# Minibinder mutations against a Streptomyces acyl carrier protein

The target is an acyl carrier protein from Streptomyces.

Target sequence: MNFGDLRRILVASAGEEEVAELDDRAADTVFADLGVDSLAFMESVAAIEREFGVELSEEAVAETRTPRELLDLVNSVSANAS

Starting binder sequence: SREIIEFLKRGRDSFLKELRALREIIRRGEEISPEDREIGERILDKGAYEFWRLNKLIERLER

This is the structural model for those sequences.
Amino acid sequence: MNFGDLRRILVASAGEEEVAELDDRAADTVFADLGVDSLAFMESVAAIEREFGVELSEEAVAETRTPRELLDLVNSVSANAS
Amino acid sequence: SREIIEFLKRGRDSFLKELRALREIIRRGEEISPEDREIGERILDKGAYEFWRLNKLIERLER
């Protein structure tokens, strides 16, 4: 998963206006400050799990605050998938 | 069974609709007290998590 994939998924869940400018500069900003509320976040997590065939633990998701952290989590799990 | 999965999918979809409606009530906030806003936000946070857990259960059952 790359930033383009994440942006597309977040737009589908939160709306274009709230995440239209997601890029490397926004990757370290917490989701709440980007206008991504808990519902949009959880919808996005569900969509990621479906699209990339991964299962993210409640503990790992609860520790995820920023787009970079979510990207890193998904990619680490995907790399270990068999 | 397929019937159980379809039932759960309808429940998930209805739940998501209600969560989105709650979010709109909180966002509009025209006459919502700070106390009511805090309660609504807690319900939305919890509900979002439960939506995700229900969706995971449904996907496991579809495998």

All structures and binding effects described here are computed predictions, and none has been measured experimentally.

## Around target Leu39, Met42 and Glu43

Arg20→Ile/Ala48→Phe is predicted to bind far worse than the starting design, which is the reference until a mutant improves on it. In the reference, Arg20 on the binder's first helix forms a salt bridge with target Glu43, and Ala48 on its second helix nestles against target Ser38, Leu39 and Met42. The mutant cannot be placed reliably on the target. A phenyl ring may not fit where a methyl group sat, though losing the salt bridge could also matter.

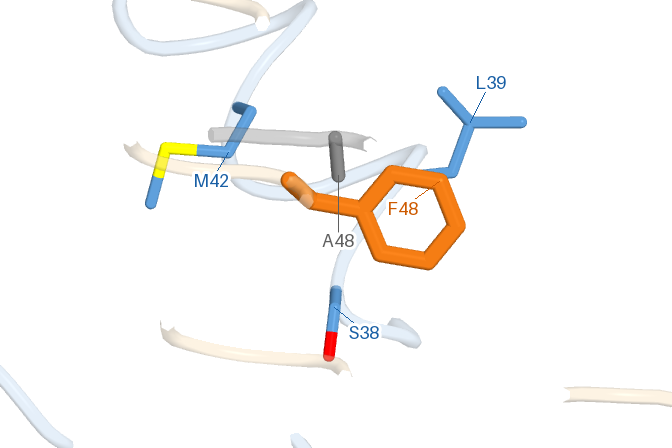
Ala48→Phe, with the old side chain in gray, the new one in orange, and target Ser38, Leu39 and Met42 in blue. The close-ups each come from a single predicted structure, whose polar contacts are dashed; only those that persist from model to model count as bonds in the text.

Ala48→Met/Trp52→Gly is a far poorer predicted binder. Binder Trp52 normally lies across target Met42, Val45, Ala46, Glu49, Glu58 and Val61, and hydrogen-bonds to that Glu49. Glycine removes the whole side chain and tends to destabilize helices, while methionine adds bulk at 48. Either could explain why no dependable binding mode emerges.

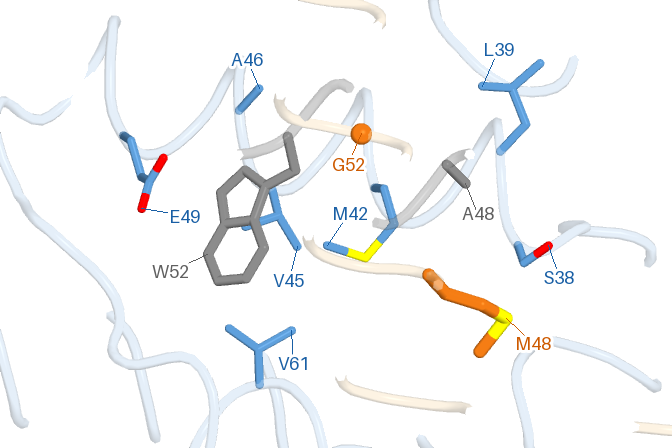
Trp52→Gly and Ala48→Met beside target Ser38, Leu39, Met42, Val45, Ala46, Glu49 and Val61.

Phe51→Tyr/Glu59→Ser leaves predicted affinity about the same and is not kept. On the second helix, Tyr51 rests against target Glu43 just as phenylalanine does, and Ser59 gives up only a glancing contact with target Arg50. Binder Asn55 gains contact with target Ala46 and a hydrogen bond to Arg50, without evident net benefit.

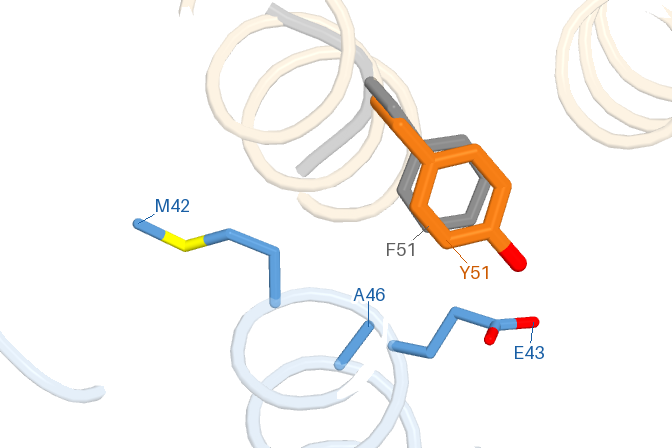
Phe51→Tyr beside target Met42, Glu43 and Ala46.

## The acidic loops and the helix between them

With Arg23→Asp/Arg60→Glu, predicted affinity is far lower. The binder's arginines form salt bridges to target loop residues Asp37 and Glu55, respectively. Both replacements put a negative charge beside another negative charge, so repulsion is the likely cause, although the two contributions cannot be separated.

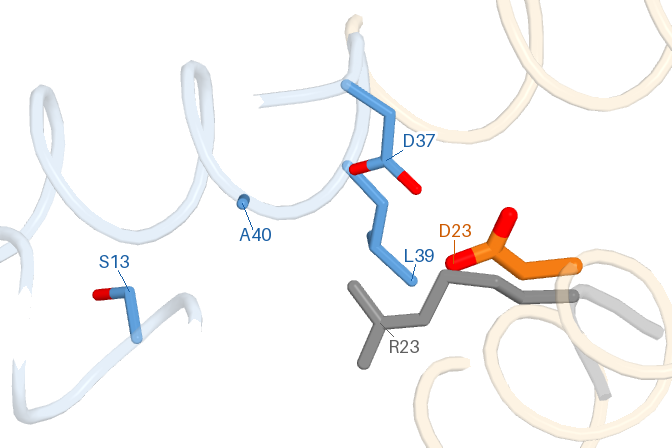
Arg23→Asp with target Ser13, Asp37, Leu39 and Ala40.

Leu44→Trp/Phe51→Asn is far inferior by the score. In the reference, binder Leu44 touches target Leu39 and binder Phe51 covers target Glu43, but the mutant's placement is too uncertain to read. Tryptophan may be too large at 44, or the small, polar asparagine may be a poor substitute for the ring at 51.

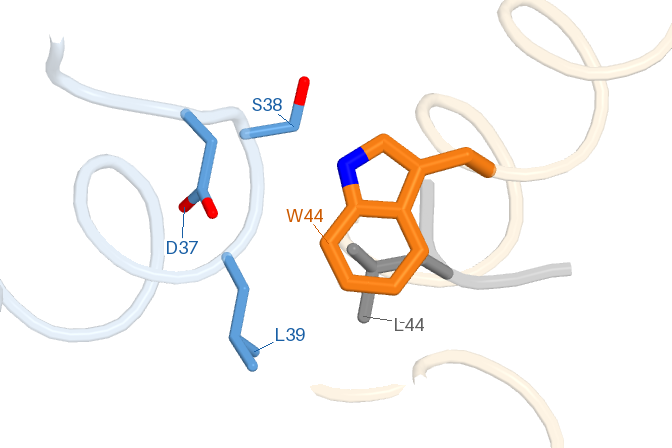
Leu44→Trp next to target Asp37, Ser38 and Leu39.

Leu16→Lys/Glu59→Asn is predicted to be harmless but brings no gain, so the reference stands. On the first helix, Lys16 keeps leucine's contact with target Glu43, plausibly through the hydrocarbon part of its side chain. Asn59 loses the faint contact with target Arg50.

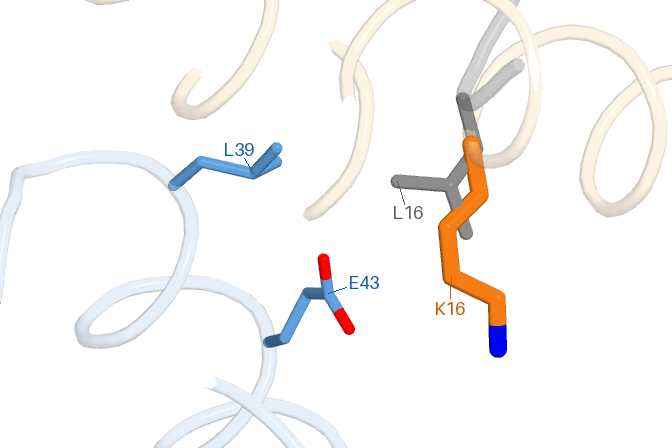
Leu16→Lys next to target Leu39 and Glu43.

Asp45→Glu/Ala48→Leu is predicted to be very harmful. Binder Asp45 originally hydrogen-bonds to target Ser38, which Ala48 also touches. The mutant yields no trustworthy complex. Crowding at 48 is again a reasonable guess, but the longer acid at 45 could also spoil the hydrogen bond.

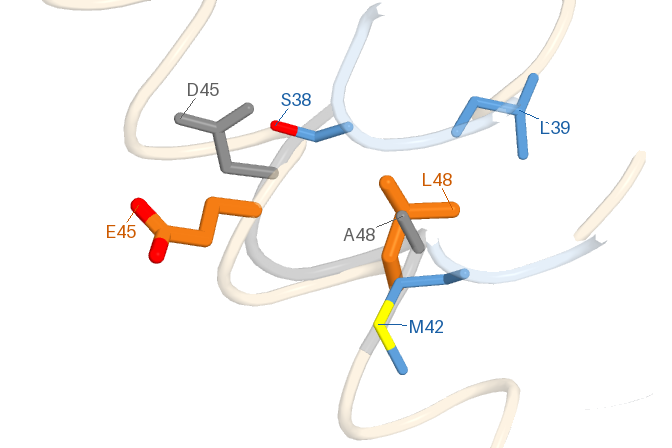
Ala48→Leu and Asp45→Glu against target Ser38, Leu39 and Met42.

## Target Glu43 and the stretch toward Arg50

Arg20→Lys/Arg27→Leu is level with the reference by the score and is not adopted. Lys20 preserves the salt bridge to target Glu43. Leu27 loses the arginine's bridges to target Glu18 and Asp37, and binder Glu59 ends up near the like-charged target Glu49. The bridges from position 27 therefore look dispensable.

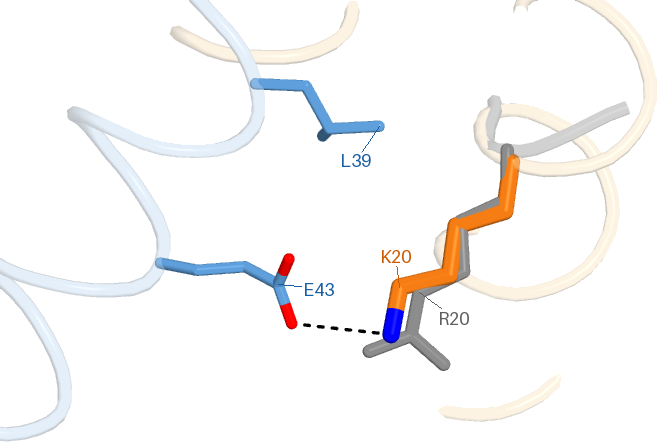
Arg20→Lys with target Leu39 and Glu43.

Phe51→Trp/Glu59→Met is a better predicted binder and becomes the reference. Trp51 keeps the contact with target Glu43 and extends to Ala46. Met59 lies against target Glu49 and Arg50, where glutamate only grazed Arg50. Since the mutants with serine or asparagine at 59 gain nothing, added packing is a likelier explanation than removal of the charge alone. Neither mutation can be credited separately.

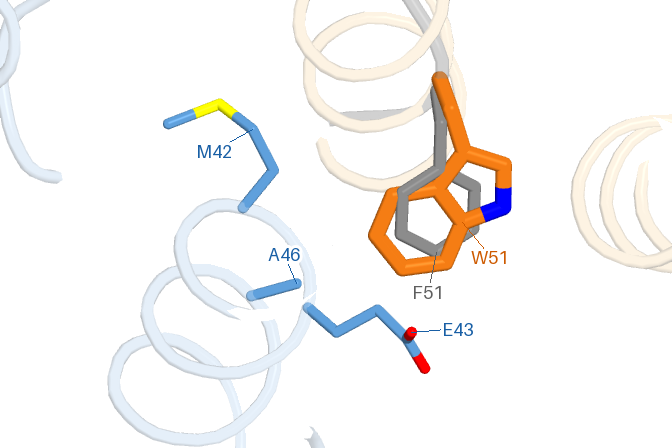
Phe51→Trp beside target Met42, Glu43 and Ala46.

Arg20→Tyr/Tyr49→Glu is predicted to bind about as well as this new reference, which stays. Tyr20 trades the salt bridge for a hydrogen bond to target Glu43 and packing against both Leu39 and Glu43. At binder position 49, glutamate loses tyrosine's hydrogen bond to target Glu58 and only brushes Met42. A salt bridge from binder Lys56 to target Glu55 also disappears. Position 20 seems not to require a positive charge, though gains and losses may be cancelling.

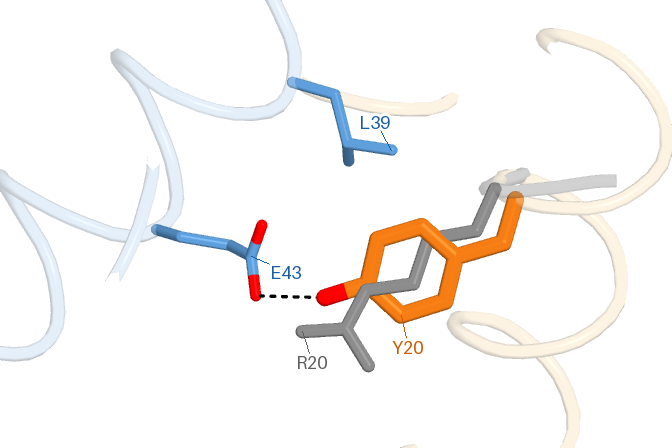
Arg20→Tyr with target Leu39 and Glu43.

## The patch from target Asp37 to Met42

Predicted affinity is far lower for Arg27→Phe/Ala48→Trp. The mutations remove an arginine that pairs with target Asp37 and put the largest side chain where alanine meets target Ser38, Leu39 and Met42. No reliable bound arrangement results. Because the earlier mutant with Leu27 is tolerated, suspicion falls mainly on the bulk at 48.

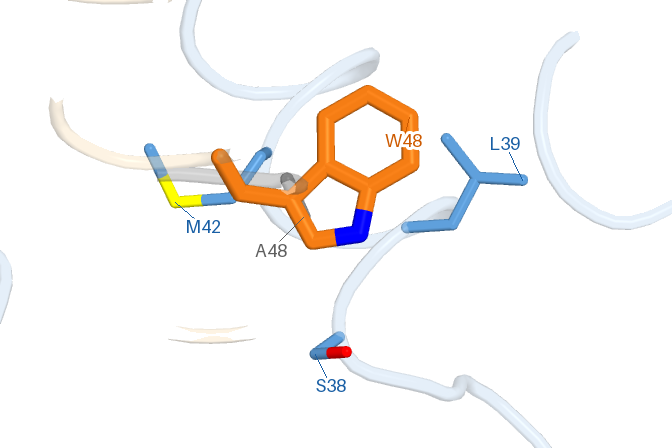
Ala48→Trp against target Ser38, Leu39 and Met42.

Lys9→Ala/Leu44→Phe is superior by the score, and both mutations join Trp51 and Met59 in the reference. Phe44 retains leucine's contact with target Leu39 and also reaches Asp37. Binder position 9 has no lasting contact with the target before or after, and the bridge from binder Lys56 to target Glu55 is lost. The ring's wider coverage is the most visible explanation, although alanine could help by stabilizing the first helix.

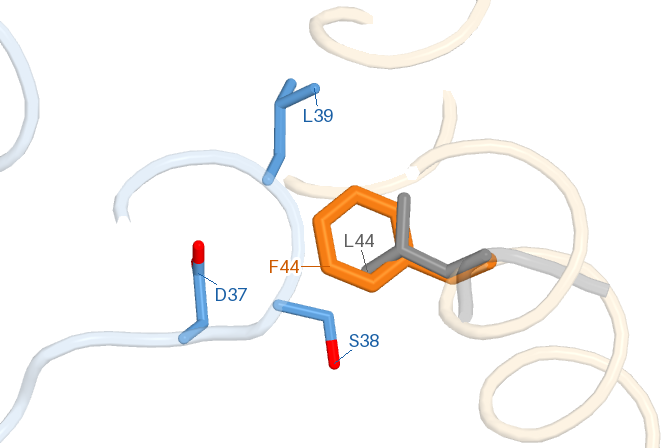
Leu44→Phe next to target Asp37, Ser38 and Leu39.

## Polar contacts around the rim

Arg20→Lys/Arg42→Gln makes little difference to predicted affinity and is not carried forward. Lysine again pairs with target Glu43, and neither residue at binder position 42 engages the target consistently. Binder Met59 loses its contact with target Glu49 at no apparent cost.

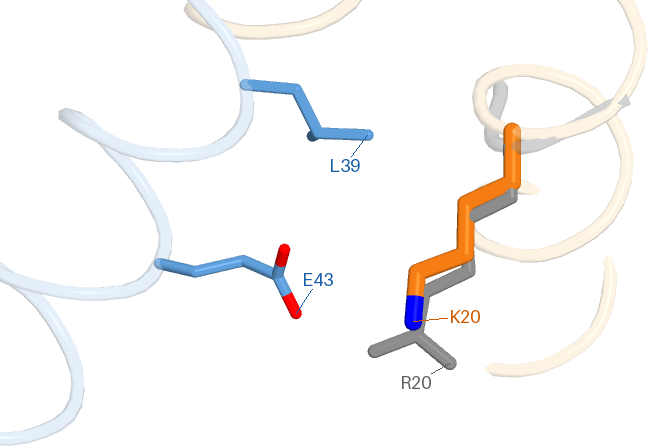
Arg20→Lys near target Leu39 and Glu43.

Arg20→Lys/Glu24→His is predicted to be neutral, leaving the reference unchanged. The bridge to target Glu43 persists, while binder position 24 finds no steady partner as either glutamate or histidine. Binder Arg27 picks up some packing against target Asp37.

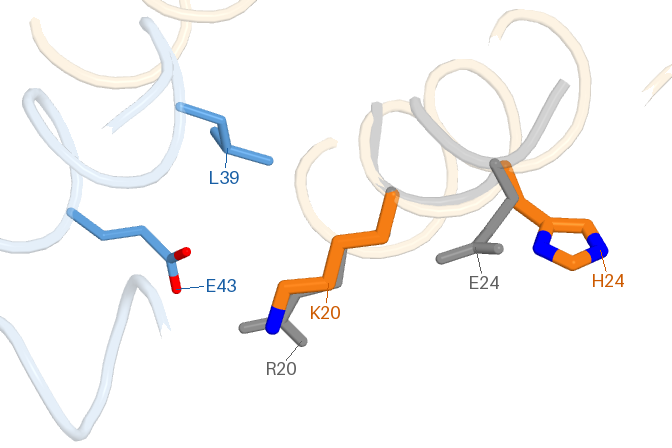
Arg20→Lys and Glu24→His with target Leu39 and Glu43.

Arg23→Asn/Lys56→Ala is predicted to bind worse. Binder Arg23 bridges to target Asp37 and leans on Leu39, whereas asparagine offers only a hydrogen bond to Asp37. Ala56 gives up both the lysine's salt bridge with target Glu49 and its hydrogen bond to the backbone of target Leu56. Weaker charge pairing at one or both sites probably accounts for the drop.

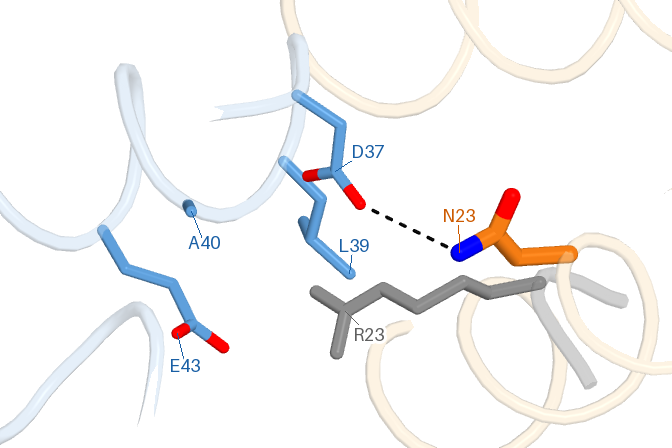
Arg23→Asn with target Asp37, Leu39, Ala40 and Glu43.

Arg20→Lys/Tyr49→Val is about equal by the score and is not kept. Lys20 holds the bridge to target Glu43. Val49 loses tyrosine's hydrogen bond and packing with target Glu58 and scarcely reaches Met42, while binder Lys56 gains contact with target Glu55. Together with the glutamate variant, this suggests that Tyr49 is replaceable.

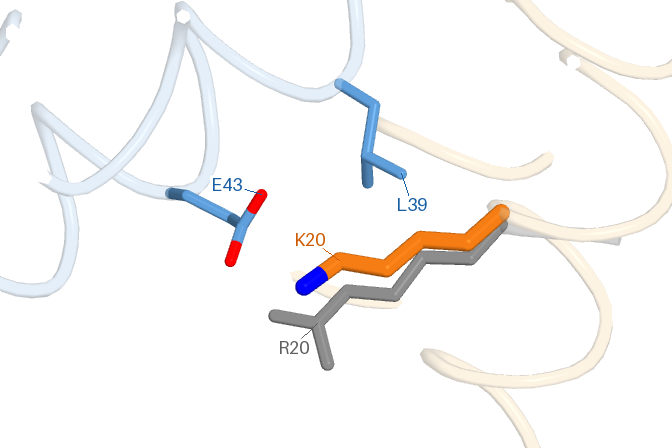
Arg20→Lys alongside target Leu39 and Glu43.

## The whole interface

The best design carries Lys9→Ala/Leu44→Phe/Phe51→Trp/Glu59→Met. It is a far better predicted binder than the start, and its interface is modelled with confidence.

Final binder sequence: SREIIEFLARGRDSFLKELRALREIIRRGEEISPEDREIGERIFDKGAYEWWRLNKLIMRLER

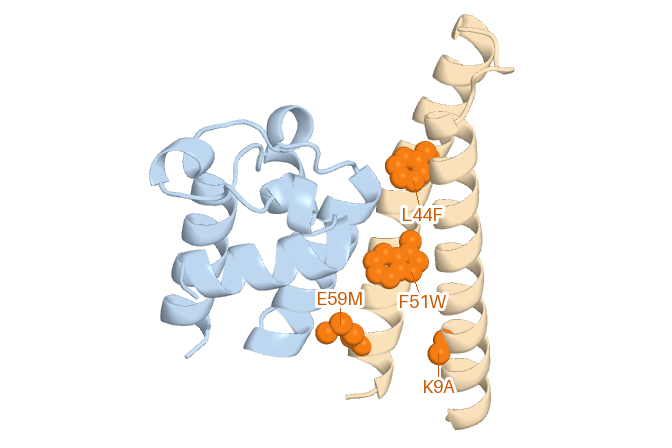
The final complex, with the target in pale blue, the binder in pale orange, and side chains that differ from the start as orange spheres.

The predictions favor a binder that covers the target helix from Leu39 to Ala46 with a small residue surrounded by aromatic ones: Ala48, flanked by Phe44, Trp51 and Trp52. Binder Leu16 and Leu19 add packing at target Leu39, binder Asp45 hydrogen-bonds to target Ser38, and binder Met59 extends coverage to target Arg50.

Around that core, they favor positive side chains facing the target's acids, with binder Arg23, Lys56 and Arg60 meeting target Asp37, Glu49 and Glu55, respectively. Binder position 20 accepts arginine, lysine or tyrosine, each making a polar contact with target Glu43, and positions 16, 27 and 49 show some tolerance.

The changes to avoid, all inferred from paired mutations, are enlarging Ala48, removing the rings at 51 or 52, placing acids at 23 and 60, and neutralizing 23 and 56 together.